Client: The target is a helix-turn-helix domain protein from Microscilla: MEKKELLKIVKQLRKSHGFTQQQMATKLGWGKQSYERLENGRTQAFDLDEITSIAQIFQLTATEMMEYHAPHGQVKTLLKEGIALFRESSQLFQEAQQKIDEAERLLNNLETKEA

My starting design is an 89-residue minibinder: SIPAELIAFAQSRIAVAAALIAGLRADGDDDDETRATIPELQTSMRLSAEFIAKVQRYAEDYRILRPRARERARRGDPESQRRLRRLGN

In silico complex, binder last:
Amino acid sequence: MEKKELLKIVKQLRKSHGFTQQQMATKLGWGKQSYERLENGRTQAFDLDEITSIAQIFQLTATEMMEYHAPHGQVKTLLKEGIALFRESSQLFQEAQQKIDEAERLLNNLETKEA
Amino acid sequence: SIPAELIAFAQSRIAVAAALIAGLRADGDDDDETRATIPELQTSMRLSAEFIAKVQRYAEDYRILRPRARERARRGDPESQRRLRRLGN
């Protein structure tokens, strides 16, 4: 796993739990700048102890956190499939709009002749 | 009723589009596809809301006009009978 991919997972886990970078730093016993540098990719390679400590905040083992990208990839795939299905429903919506437009034309003809 | 079913369909589209937008934002990817998809979903929500308003307006117009056309057709007015056929009687 590339460092950039792992950092993306960490950022998503932090946001999903509603934690700020300051809160993460406090939970880890780090300075805020140390956590910010790590999350922004400005540190050296991950230390296993650092990965383990971060994962424990999210109630995960280091392995579970490192493999979290697989569920994250599945979420993205499901979102793409949902969008595709939504786009298919847009064709049905277009047909409904056409039926309403036809009804409008018929009603306008009726009103004109009754005036 | 047909107007209620059309409105429910459009309301469901608004709800699904809002959920998809929320999911895309929570995912945090900022690729070109995501940047284009959110505005597309927002446009679909706006068009669905406009459709709801249109259906409500024309259901009211139809409710008012249909009894008048039926009364004239019952009196044997050929034009009113043609109008009822166009309206789906």

How does it sit?

Consultant: The structures and all effects on binding here come from computation, not experiment. The binder's three helices lie along a helical stretch of the target. Its first two surround target Ile83, Phe86 and Phe93, and the second continues past Ile100 to join the third around target Leu107 and Leu110.

Client: Binder Tyr62, in helix 2, rests against target Leu107. Does Y62L favour binding or disfavour it?

Consultant: Neither, the prediction suggests. Leucine still meets Leu107, so the ring seems dispensable. The starting design remains our baseline, the best so far, on which each mutant is built.

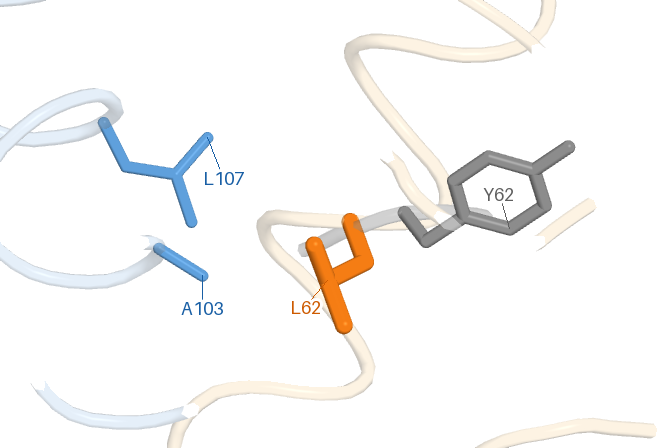
Y62L beside target Ala103 and Leu107, with the old side chain gray, the new one orange and target residues blue. Only one of the repeated predictions is pictured each time, with dashes for its possible hydrogen bonds; the text goes by what most predictions agree on, which may be fewer bonds.

Client: In helix 1, binder Phe9 lies against target Phe93. Does F9I improve recognition?

Consultant: No, predicted recognition worsens. The mutant cannot be placed reliably, so its contacts are unknown. Perhaps the shorter, branched isoleucine cannot replace the contact between aromatic rings.

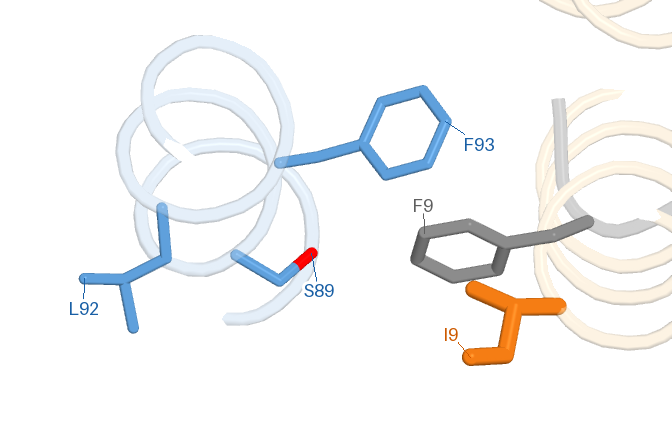
F9I with target Ser89, Leu92 and Phe93.

Client: Binder Tyr58, in helix 2, touches target Leu107. We are deciding what to keep, so should Y58V bind worse than the baseline?

Consultant: No, it is predicted to bind better, and becomes the baseline. Valine sits against target Glu104, which gains a salt bridge to binder Lys54, while binder Asp27 gains a hydrogen bond to target His72. Removing the bulky ring may let the helices settle together.

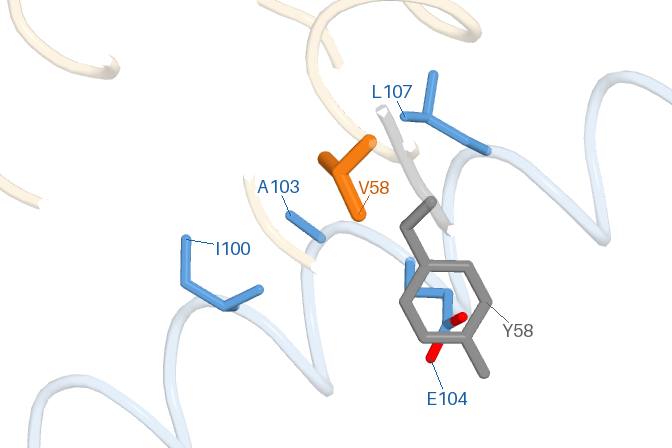
Y58V among target Ile100, Ala103, Glu104 and Leu107.

Client: Binder Asp27, in helix 1, now bonds to target His72 and Lys76, while binder Arg86, in helix 3, has no steady partner. Does D27L/R86L make the association less stable?

Consultant: No, modelled stability is about the same. Leu27 nestles against target His72, Val75, Lys76 and Leu79, and Leu86 finds no lasting contact. The new packing may simply offset the lost polar bonds. Neither mutation is kept.

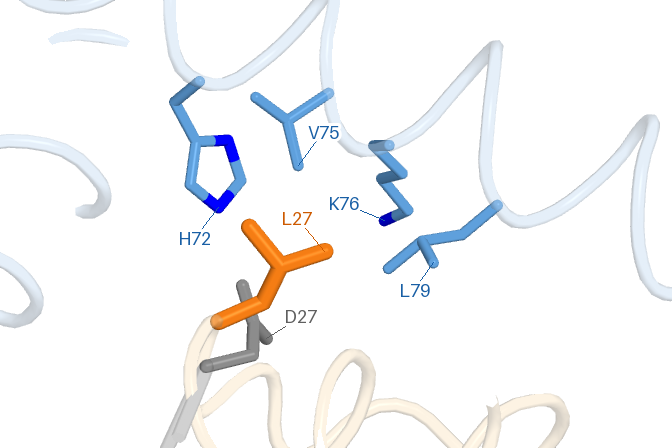
D27L with target His72, Val75, Lys76 and Leu79.

Client: In binder helix 2, Asp61 grazes target Leu107 and Tyr62 leans on it. Is binding diminished in D61I/Y62R?

Consultant: No, predicted binding is about level, and the baseline stays. Ile61 and binder Val58 now meet Leu107, while Arg62 hardly reaches it, so neighbours may be able to share the job of covering that leucine.

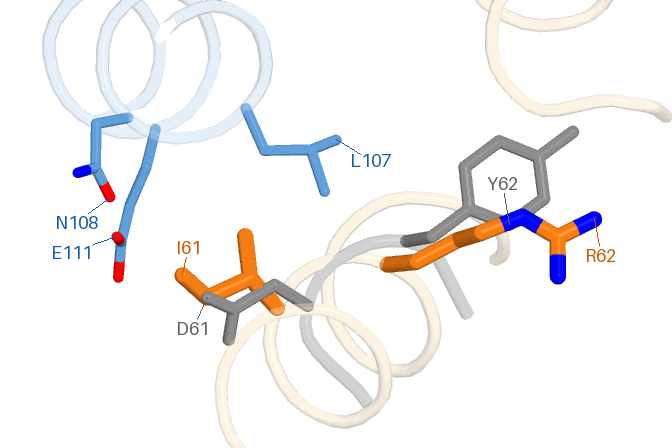
D61I/Y62R near target Leu107, Asn108 and Glu111.

Client: Binder Glu33 and Glu79, in helices 2 and 3, lack steady contacts in this baseline. Tell me what E33Q/E79Q does to affinity.

Consultant: It leaves computed affinity essentially unchanged. Gln33 just brushes target Lys80 and Gln79 stays unengaged, which probably explains why removing the charges matters little.

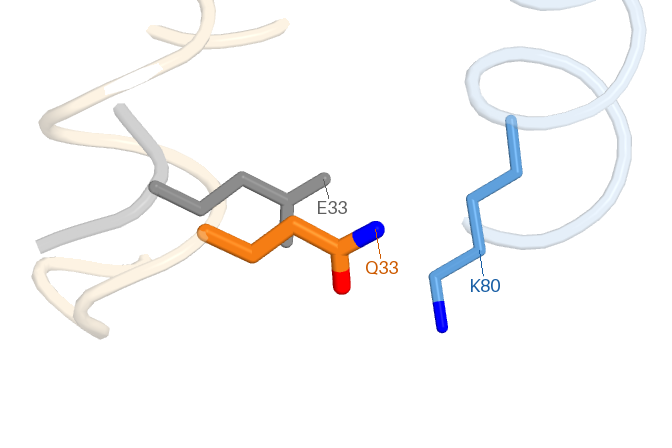
E33Q beside target Lys80.

Client: Does R86L alone, replacing that unpartnered binder arginine, favour binding or disfavour it?

Consultant: Neither, it seems from the model. The leucine also finds no steady partner, and a hydrophobic side chain presumably offers little unless it is buried. The baseline still carries only Y58V.

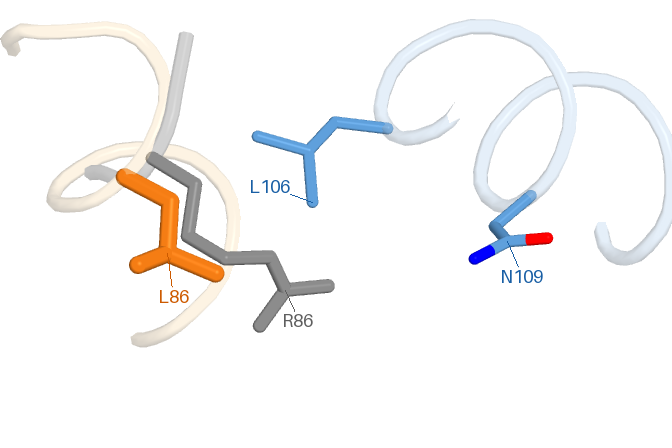
R86L near target Leu106 and Asn109.

Client: Binder Ala10, in helix 1, skims target Phe93, and binder Leu47, in helix 2, skims Phe93 and Gln97. Does A10L/L47Y improve recognition?

Consultant: No, predicted recognition becomes far worse. Both larger residues press on Phe93, but binder Phe9 loses its contact there. Crowding around that ring is plausible, though neither mutation can be blamed individually.

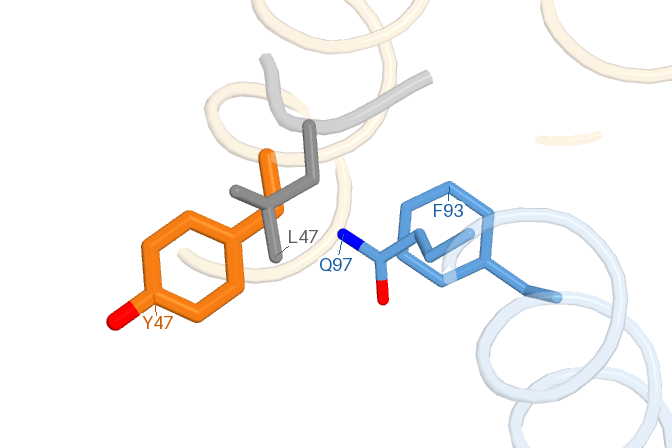
L47Y with target Phe93 and Gln97.

Client: Binder Arg13, in helix 1, lies along target Phe86, Ser90 and Phe93, and hydrogen-bonds to Ser89 and Ser90. Should R13Y bind worse than the baseline?

Consultant: Yes, it is expected to bind far worse, and no dependable bound arrangement emerges. Arginine combines a long, flexible stem for packing with a tip that donates several hydrogen bonds. A rigid tyrosine probably cannot do both jobs here.

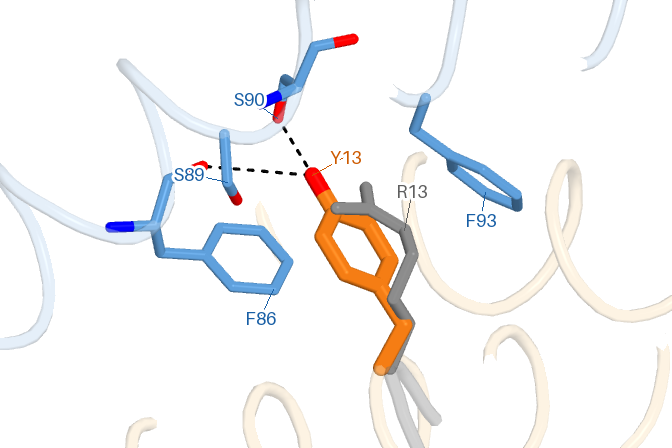
R13Y among target Phe86, Ser89, Ser90 and Phe93.

Client: In helix 3, binder Arg83 touches target Leu110 and the similarly charged Lys113, while binder Arg86 remains unengaged. Does R83L/R86L make the association less stable?

Consultant: No, the modelled association becomes more stable, and both mutations join Y58V in the baseline. Leu83 meets target Ala103, Leu106 and Leu107, and Leu86 meets target Lys99, Glu102 and Ala103. Binder Ser48 and Arg68 also gain contacts. Hydrophobic packing and relief of charge repulsion are likely reasons. Since R86L alone was neutral, R83L appears necessary, but it may not be sufficient.

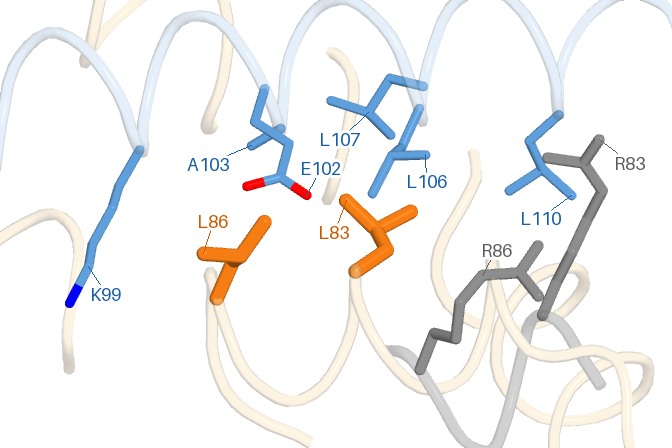
R83L/R86L with target Lys99, Glu102, Ala103, Leu106, Leu107 and Leu110.

Client: Binder Arg72, in helix 2, lies against target Lys113 and hydrogen-bonds to the Glu114 backbone. Binder Ser80, in helix 3, grazes target Leu110. Is binding diminished in R72K/S80R?

Consultant: Yes, predicted binding is diminished. Lys72 forms a salt bridge with Glu114 and Arg80 reaches Leu110, but binder Arg68 loses its packing and backbone hydrogen bond at Leu110. Arg80 may displace it, although the two mutations' effects cannot be separated.

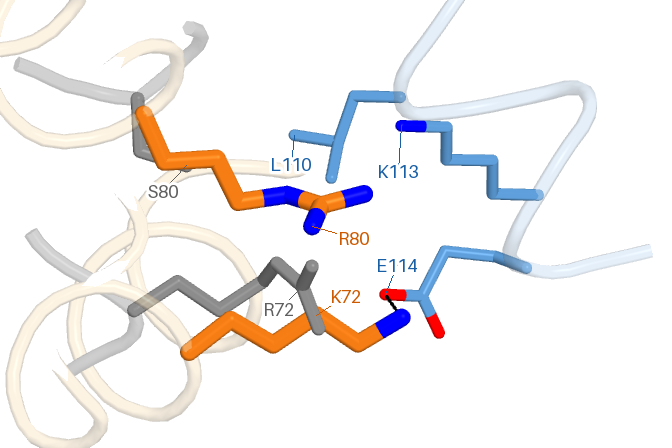
R72K/S80R near target Leu110, Lys113 and Glu114.

Client: Binder Leu41, in helix 2, touches target Phe86, and binder Leu83 covers target Ala103, Leu106 and Leu107. Tell me what L41R/L83W does to affinity.

Consultant: It lowers predicted affinity sharply. Arg41 still touches Phe86 but brings positive charge near target Arg87. Trp83 trades Ala103 for target Leu110, and binder Thr37 loses target Ile83. Repulsion, excess bulk or both could be responsible.

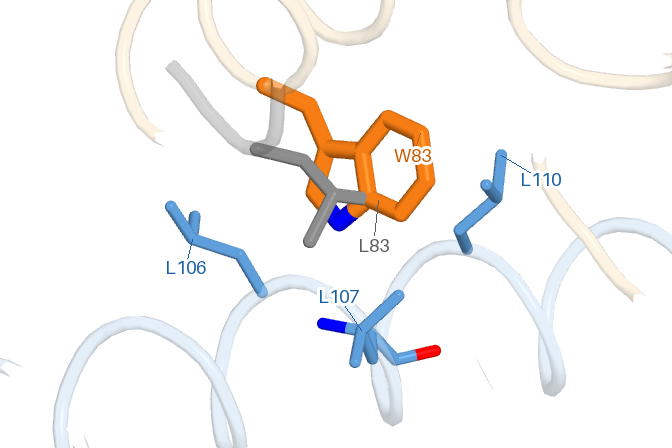
L83W with target Leu106, Leu107 and Leu110.

Client: Binder Ser44, in helix 2, also contacts target Phe86. Does S44E favour binding or disfavour it?

Consultant: Neither, by the prediction. Glutamate keeps that contact without adding a salt bridge, so it appears merely tolerated and is not kept.

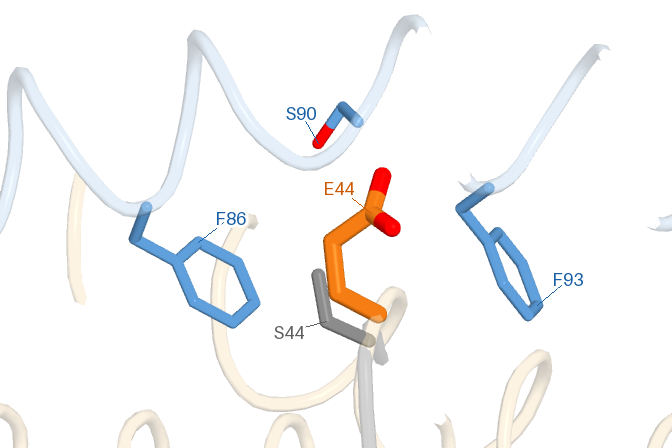
S44E beside target Phe86, Ser90 and Phe93.

Client: In binder helix 2, Leu47 only skims target Phe93, and Glu71 has no steady partner. Does L47E/E71R improve recognition?

Consultant: No, modelled recognition is unaffected. Glu47 brushes Phe93 and Arg71 brushes target Ala115, so both probably lie too near the rim for these charges to matter.

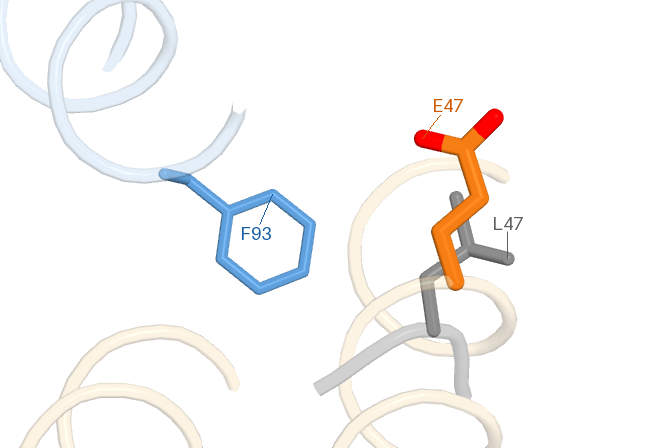
L47E beside target Phe93.

Client: Binder Asp27 pairs with target Lys76 and hydrogen-bonds to target His72 and, through backbone, Lys15. Should D27Y bind worse than the baseline?

Consultant: No, it is expected to bind about the same. Tyrosine gives up those bonds to rest on target Val75, and binder Asp31 loses its salt bridge to Lys76. As with leucine here, packing may compensate. Asp27 stays.

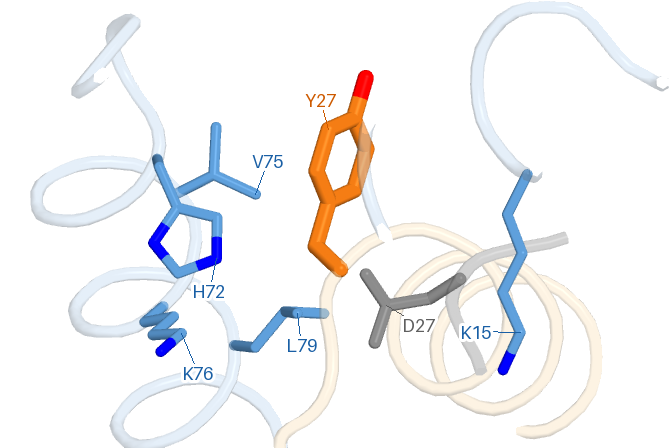
D27Y among target Lys15, His72, Val75, Lys76 and Leu79.

Client: Binder Glu33 now just reaches target Lys80. Does E33Y make the association less stable?

Consultant: No, computed stability is about the same, so the baseline holds. Tyrosine lies against target Lys80 and Ile83, and binder Arg72 gains a salt bridge to target Glu114. The contacts don't explain why this brings no gain.

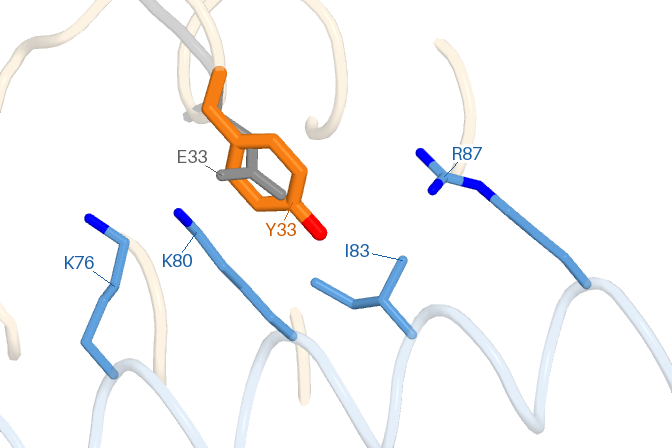
E33Y with target Lys76, Lys80, Ile83 and Arg87.

Client: Binder Tyr62 still rests on target Leu107. Is binding diminished in Y62M?

Consultant: No, predicted binding is undiminished, though no better. Methionine preserves the contact, as leucine did, suggesting that several hydrophobic shapes fit.

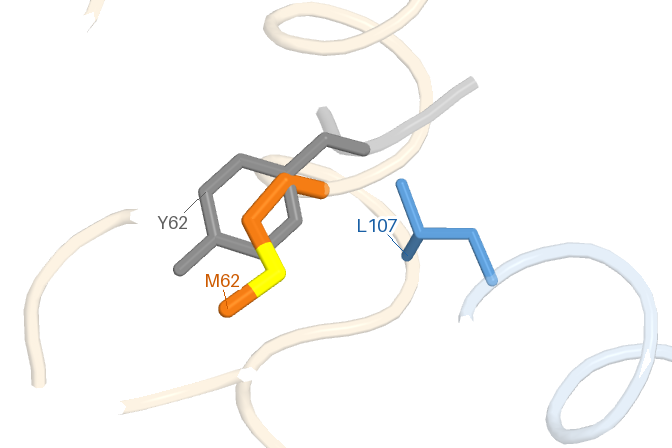
Y62M beside target Leu107.

Client: Which design comes out best overall?

Consultant: Y58V/R83L/R86L, which is predicted to bind far better than the start, with a confidently modelled interface. Its sequence is: SIPAELIAFAQSRIAVAAALIAGLRADGDDDDETRATIPELQTSMRLSAEFIAKVQRVAEDYRILRPRARERARRGDPESQRLLRLLGN

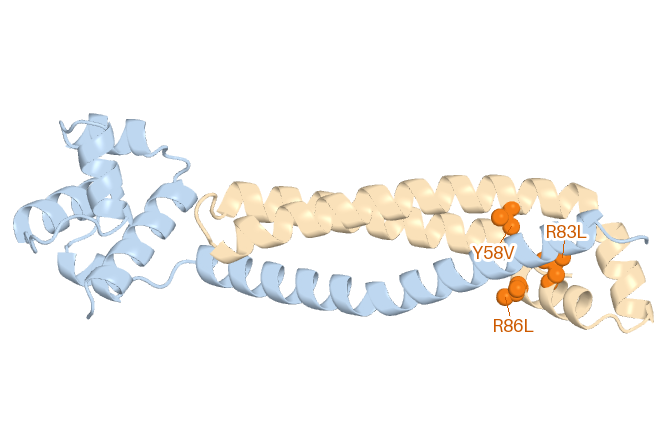
The whole final complex, with the target pale blue, the binder pale orange and the Y58V/R83L/R86L side chains as orange spheres.

Client: So what does this target want from a binder?

Consultant: The predictions favour a long hydrophobic seam with polar edges. Binder Val16, Leu20, Leu24 and Leu41 cover target Ile83 and Phe86, while binder Phe51 spans target Phe93 to Ile100. Alongside, binder Glu40 and Lys54 meet opposite charges.

At the binder positions varied, they favour an aromatic ring at 9, arginine at 13 for packing and hydrogen bonds, a compact valine at 58, and leucines together at 83 and 86, facing the patch around target Ala103. Binder positions 27, 33, 44 and 62 are more forgiving.

They argue against isoleucine at 9 and tyrosine at 13. More tentatively, because the evidence comes from paired mutations, they argue against crowding target Phe93 or Leu110 and against placing positive charge beside target Arg87.